Scientist: What is the target?

Colleague: It is an excisionase from Clostridia, or possibly one domain of it. The binder is a nanobody, and the site is a patch of helix and neighbouring loops in the target's C-terminal half.

Scientist: The target sequence is: MSYETVPGKETDPSRDQKYESPLMTFEEFLAYLKIGRTKGRELTRNPNYRFVVRIGRKVMVHKELLDDYLKKAAKYGLDI

The starting nanobody is: QVQLQESGGGLVQAGGSLRLSCAASGRTASKYPIGWFRQAPGKEREFVTAIRRNGRPANYADSVKGRFTISRDNAKNTAYLQMNSLKPEDTAVYYCAGIGIDPDDPDTVYFYWGQGTQVTVSS

The two are predicted to dock like this:
Amino acid sequence: MSYETVPGKETDPSRDQKYESPLMTFEEFLAYLKIGRTKGRELTRNPNYRFVVRIGRKVMVHKELLDDYLKKAAKYGLDI
Amino acid sequence: QVQLQESGGGLVQAGGSLRLSCAASGRTASKYPIGWFRQAPGKEREFVTAIRRNGRPANYADSVKGRFTISRDNAKNTAYLQMNSLKPEDTAVYYCAGIGIDPDDPDTVYFYWGQGTQVTVSS
Repeated sequence: MSYETVPGKETDPSRDQKYESPLMTFEEFLAYLKIGRTKGRELTRNPNYRFVVRIGRKVMVHKELLDDYLKKAAKYGLDI
Repeated sequence: QVQLQESGGGLVQAGGSLRLSCAASGRTASKYPIGWFRQAPGKEREFVTAIRRNGRPANYADSVKGRFTISRDNAKNTAYLQMNSLKPEDTAVYYCAGIGIDPDDPDTVYFYWGQGTQVTVSS
């Protein structure tokens, strides 16, 4: 949808974009990888993984950083 | 740590074949994926291919697909690169590498490099 220029005001570009969280909940992460809770806990237990984000007691997963890690693992044949 | 030594390089005519070997010493090369990389004069080292610990190939660079085949024999701690239909542009020093994760930064890939073996393809 295109808009005519409106004199005197610009829309805030950040408000025109869909606001999606860069983080997945633990349950979303399990579903995303199609893995069980035991493997998910094993993966998120290591505090050195950049894709693991802790917010209080919650364990969250940064989707873009996880995708980057998965690309590396696939390229070189690394198991996770 | 794993120590790697390449062999099987040499001079070959265009269209010919060579088989490179990557022999590992140390405790268990089978703990690592093995990769092949190459570096032509004046160029950066480039990824050629890798093979998983279980012997299933992981990836091939587009420039070598269909011509090169990676394999490994874990009982012998050795990986192989079969190079067919060789071209002058395949001329390079070929390096094998064990591929691991840095235990202090698991997002960082670490390479245990071999010494390299020269492959020269004449036209």

How do they meet?

Colleague: Numbering runs sequentially along each chain, with no antibody scheme. The target's Tyr76 lies against the binder's framework Phe47, CDR2 Ala50, and CDR3 Ile99, Val109 and Phe111. CDR3 also reaches the target's loop from Asn48 to Arg50. All structures and outcomes here are computed, not measured, and may be mistaken.

Scientist: The starting design is our reference. What does P103E in CDR3 do?

Colleague: It is predicted to leave binding about the same, so the reference stays. Pro103 only grazes the target's Asn48, while glutamate makes a hydrogen bond involving backbone with the target's Asn46. A bond at this edge may gain little over bonding to water.

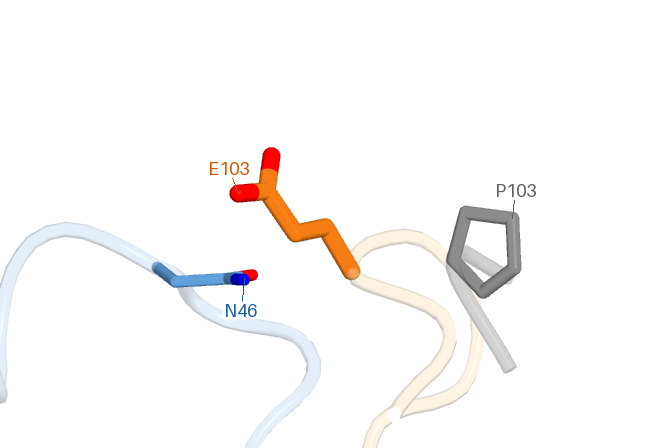
P103E beside the target's Asn46, with the old side chain gray, the new one orange and target residues blue. The close-ups each come from a single predicted structure, whose polar contacts are dashed; the text counts only contacts that most of the models share.

Scientist: And G100L, in the same loop?

Colleague: That change is expected to reduce affinity and is dropped. Gly100 just brushes the target's Leu78, and with leucine the complex has no reliable placement. Perhaps there is no room for a side chain, or the loop needs glycine's backbone freedom.

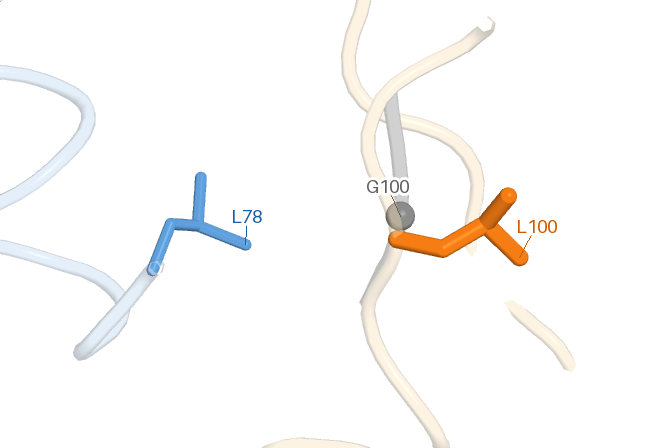
G100L with the target's Leu78.

Scientist: What about P106R?

Colleague: Predicted affinity hardly moves, so proline stays. Both residues rest against the target's Asn48 and Tyr49. Arginine adds a backbone-to-backbone hydrogen bond with Asn48 and a hydrogen bond to Tyr49, and the binder's Asp105 gains a salt bridge to the target's Arg50. Losing proline's rigidity may offset these gains.

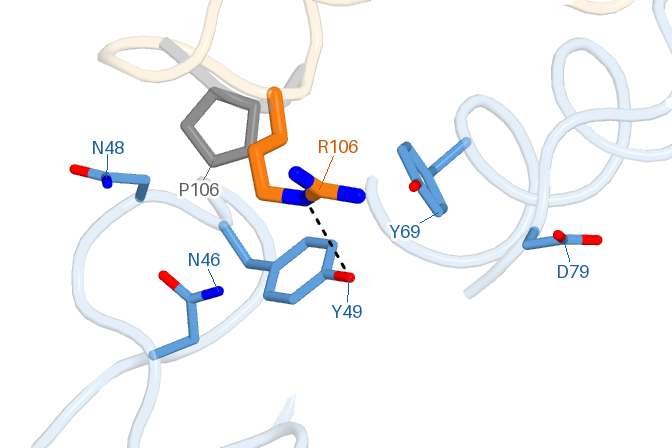
P106R among the target's Asn46, Asn48, Tyr49, Tyr69 and Asp79.

Scientist: How do D105Y and T108E fare together?

Colleague: The pair is predicted to improve binding, and this design becomes the reference. In CDR3, Asp105 and Thr108 only skim the target's Asn48 and Lys72, respectively. Tyr105 and Glu108 both lie against the target's Arg50, and Glu108 forms salt bridges with Arg50 and Lys72. The binder's Asp107 also settles against the target's Tyr49, Phe51 and Tyr69. The loop seems better seated, but this design cannot apportion the credit.

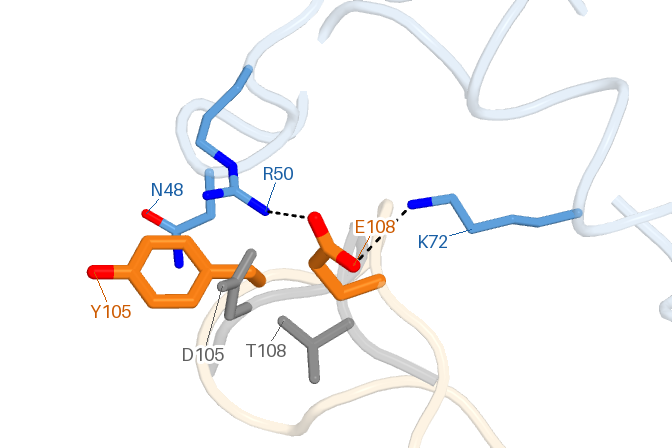
D105Y and T108E with the target's Asn48, Arg50 and Lys72.

Scientist: What happens with D107V?

Colleague: It is predicted to impair binding severely and is discarded. Asp107 nestles among the target's Tyr49, Arg50, Phe51 and Tyr69. It makes a salt bridge with Arg50, a hydrogen bond to that residue's backbone, and another from its own backbone to the target's Lys72. With valine, no dependable arrangement emerges. Its side chain has neither charge nor hydrogen-bonding groups, so the loop probably loses an anchor.

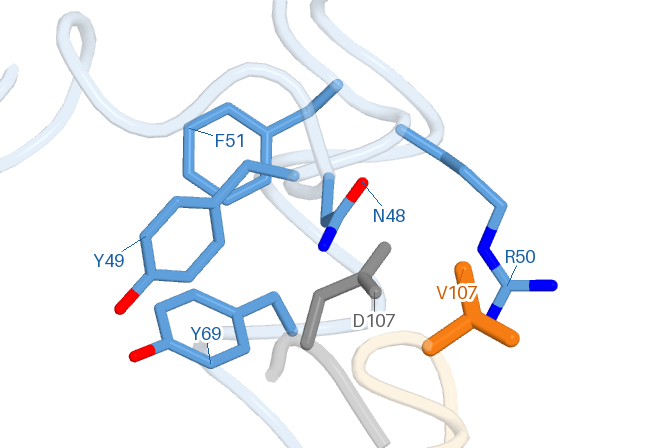
D107V, laid onto the earlier design's pose, with the target's Asn48, Tyr49, Arg50, Phe51 and Tyr69.

Scientist: Over in CDR2, what does R52Y do?

Colleague: Tyrosine is expected to reduce affinity, so arginine remains. Both touch the target's Gly77, and the contacts don't explain the difference.

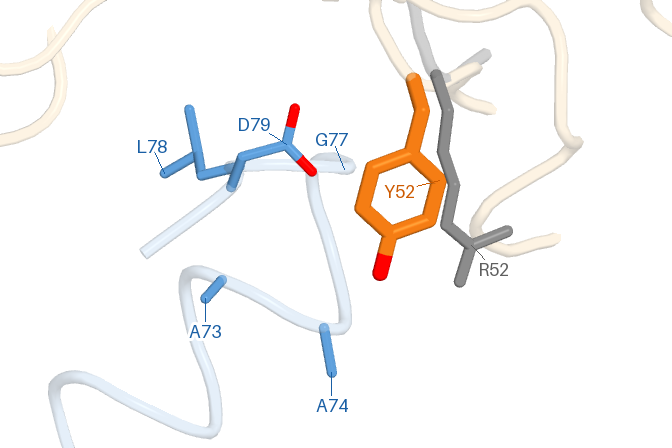
R52Y near the target's Ala73, Ala74, Gly77, Leu78 and Asp79.

Scientist: And N59W, also in CDR2?

Colleague: This change is expected to enhance affinity and joins the reference. Asn59 touches only the target's Lys75. Tryptophan spreads across Lys71, Ala74 and Lys75 and makes a backbone-to-backbone hydrogen bond with Lys75, although the binder's Val109 loses touch with the target's Lys72. The broad ring plausibly suits a helix face presenting alanine and the hydrocarbon stems of lysines.

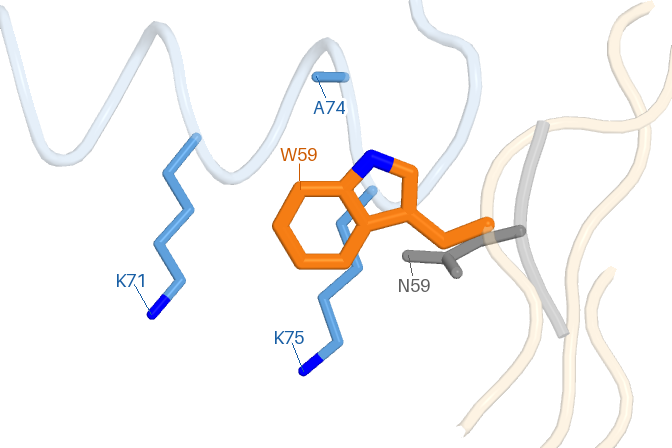
N59W with the target's Lys71, Ala74 and Lys75.

Scientist: What comes of I101P in CDR3?

Colleague: Proline is predicted to improve binding and is carried forward. Neither residue makes lasting contact with the target. Elsewhere, the binder's Val109 regains the target's Lys72, while the binder's Asp107 loses its backbone hydrogen bond to that lysine. The effect looks indirect: proline restricts the backbone and may hold the loop nearer its bound shape.

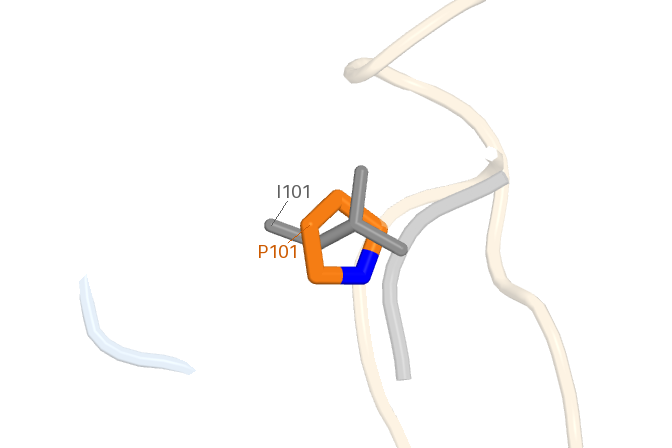
I101P, with no target residue close enough to be drawn.

Scientist: What about A50V in CDR2 with F111V in CDR3?

Colleague: Together they are expected to reduce affinity sharply, and neither is kept. The binder's Ala50 and Phe111 both meet the target's Tyr76. Val50 still does, but Val111 has no stable contact. The binder's framework Phe37 also loses Tyr76, while its Pro33 picks it up. The pocket around that tyrosine appears reshaped, though either change could be responsible.

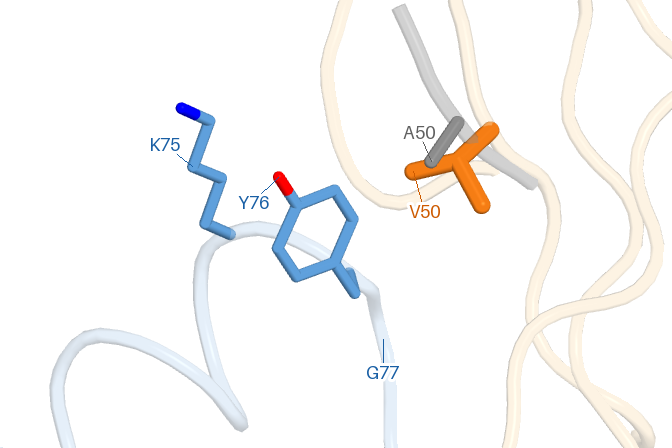
A50V with the target's Lys75, Tyr76 and Gly77.

Scientist: What does Y105D, a return to the starting residue, do?

Colleague: It is predicted to impair binding greatly, so tyrosine stays. Aspartate still touches the target's Arg50 and adds a salt bridge, and the binder's Asp107 recovers its backbone bond to the target's Lys72. However, the binder's Glu108 no longer lies against Arg50. This isolates Tyr105 as important in the current reference. An aromatic face against arginine may be worth more here than another negative charge.

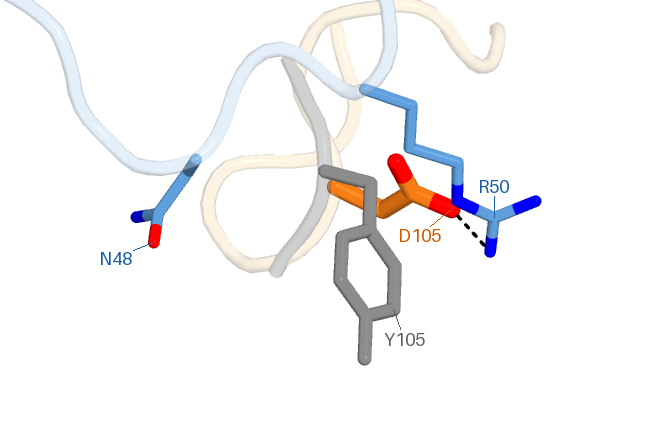
Y105D with the target's Asn48 and Arg50.

Scientist: And I99L in CDR3?

Colleague: A large loss of affinity is expected, and isoleucine remains. Ile99 presses on the target's Tyr76, whereas the leucine design finds no convincing fit. The side chains are isomers, so shape is the likely issue: isoleucine branches closer to the backbone.

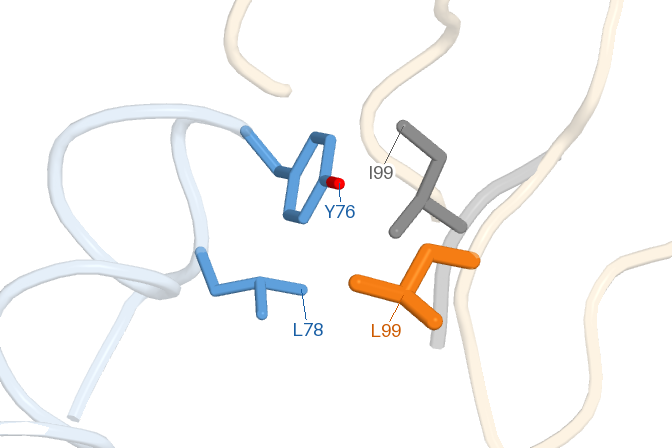
I99L, laid onto the earlier design's pose, with the target's Tyr76 and Leu78.

Scientist: How does P33V in CDR1 fare?

Colleague: Valine is predicted to impair binding and is set aside. Pro33 covers the target's Gly77 and Leu78, while valine keeps only Leu78. Proline's compact ring may fit more closely against glycine, which offers little but backbone.

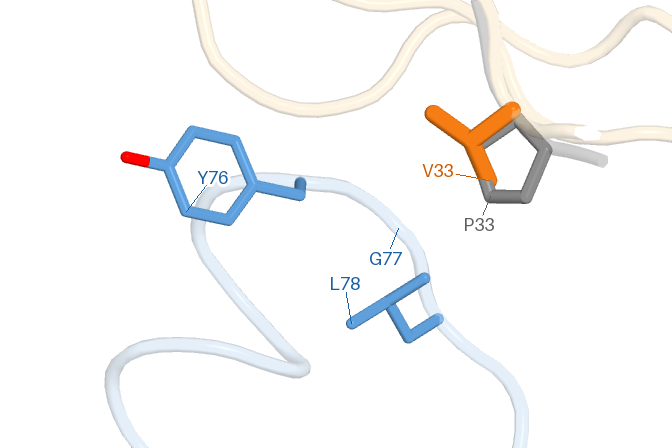
P33V with the target's Tyr76, Gly77 and Leu78.

Scientist: What about E108L in CDR3?

Colleague: Leucine is expected to enhance affinity, giving a new reference. It keeps glutamate's contact with the target's Arg50 but gives up the salt bridges to Arg50 and Lys72, and the binder's Val109 again leaves Lys72. Those charge pairs evidently aren't essential in the model. Leucine may cover arginine's hydrocarbon stem without the cost of stripping water from a carboxylate.

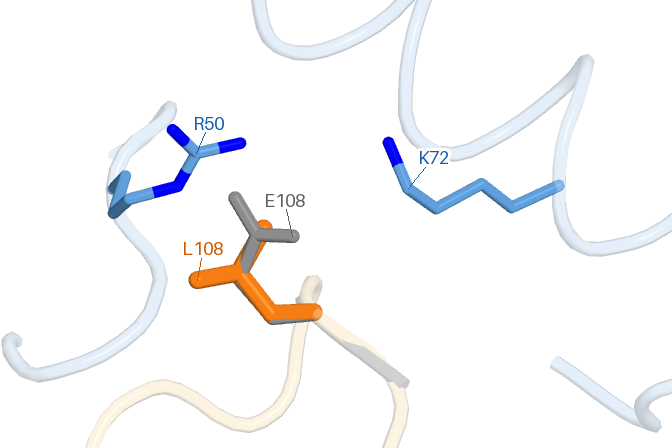
E108L with the target's Arg50 and Lys72.

Scientist: And A58V in CDR2?

Colleague: That is predicted to impair binding, so alanine stays. Ala58 lightly brushes the target from Ala74 to Gly77, and valine makes firmer contact with Tyr76 and Gly77. The binder's Pro33 gains the target's Tyr76, and its Val109 gains Lys72. But the binder's Phe47 loses the target's Lys75, and its Ala50 loses Tyr76. The extra bulk seems to shift the target out of a better fit.

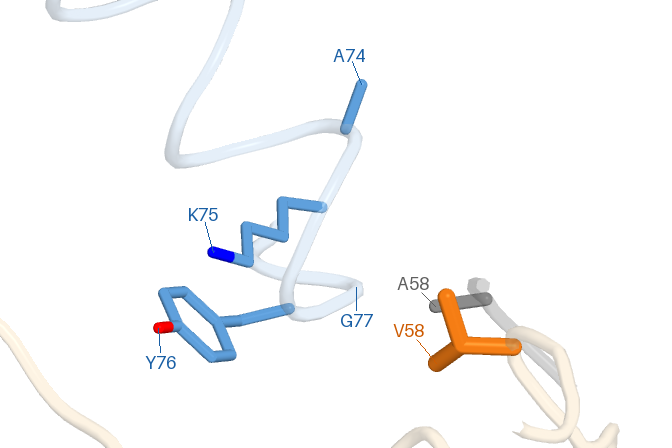
A58V with the target's Ala74, Lys75, Tyr76 and Gly77.

Scientist: What does F111Y do?

Colleague: Affinity is expected to stay much as it is, and the reference keeps phenylalanine. Both rings rest on the target's Tyr76, and tyrosine adds a hydrogen bond to it. The ring probably supplies most of what this position offers.

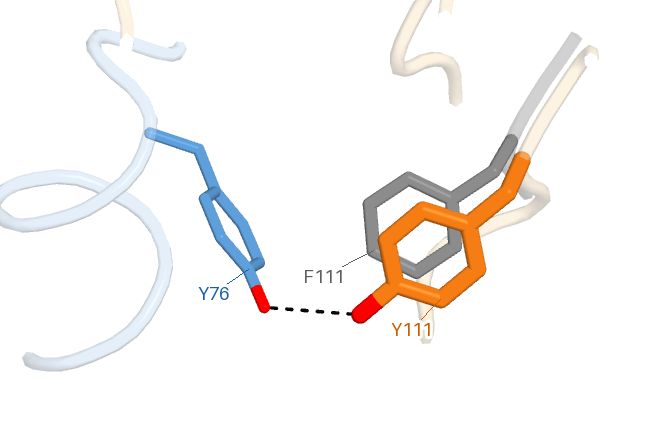
F111Y with the target's Tyr76.

Scientist: And D107H?

Colleague: Histidine is predicted to impair binding severely and is not kept. It still touches the target's Arg50 but loses aspartate's salt bridge, its hydrogen bond to Arg50's backbone, and its contacts with the target's Tyr49, Phe51 and Tyr69. The binder's Leu108 comes off Arg50 too. Taken with the valine result, this suggests a niche for a small, negatively charged side chain.

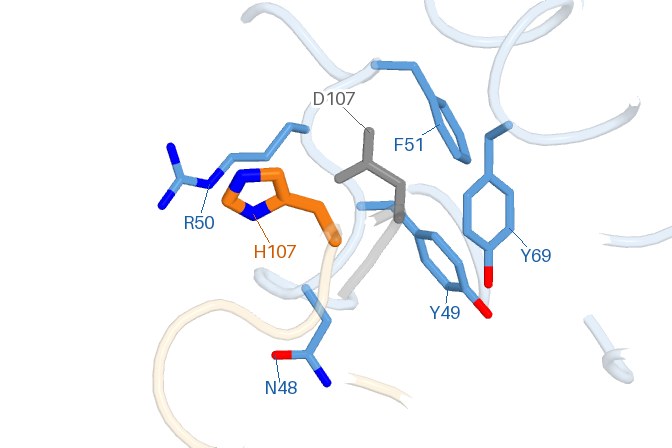
D107H with the target's Asn48, Tyr49, Arg50, Phe51 and Tyr69.

Scientist: Which design comes out best overall?

Colleague: The one carrying N59W, I101P, D105Y and T108L, the last reached by way of glutamate. It is predicted to bind far better than the start, with a confidently modelled interface, although Trp59 now rests only on the target's Lys75.

Its sequence is: QVQLQESGGGLVQAGGSLRLSCAASGRTASKYPIGWFRQAPGKEREFVTAIRRNGRPAWYADSVKGRFTISRDNAKNTAYLQMNSLKPEDTAVYYCAGIGPDPDYPDLVYFYWGQGTQVTVSS

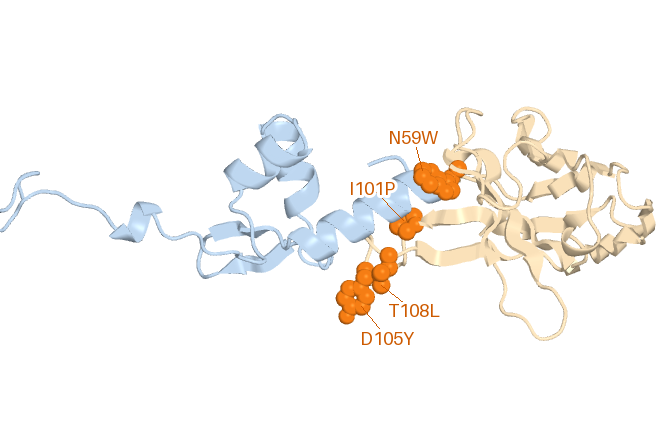
The whole final complex, with the target pale blue, the binder pale orange and side chains that differ from the start as orange spheres.

Scientist: So what does this target want from a binder?

Colleague: The predictions favor a close fit around the target's Arg50 and Tyr76. At Arg50, they favor the binder's Asp107 as a charged anchor, flanked by aromatic Tyr105 and nonpolar Leu108. Around Tyr76, they favor a pocket made from the binder's Phe47, Ala50, Ile99, Val109 and an aromatic ring at 111. Alongside, the binder's Trp59 covers the target's Lys75, its Pro33 and Arg52 meet Gly77, and its Pro101 may steady CDR3.

They argue against replacing the binder's Asp107, adding bulk at its Ala58 or Gly100, or altering the shape of its Ile99 or Pro33. Extra hydrogen bonds from binder positions 103, 106 and 111 bring no clear predicted gain, and at 105 and 108, covering the target's Arg50 is favored over pairing with its charge.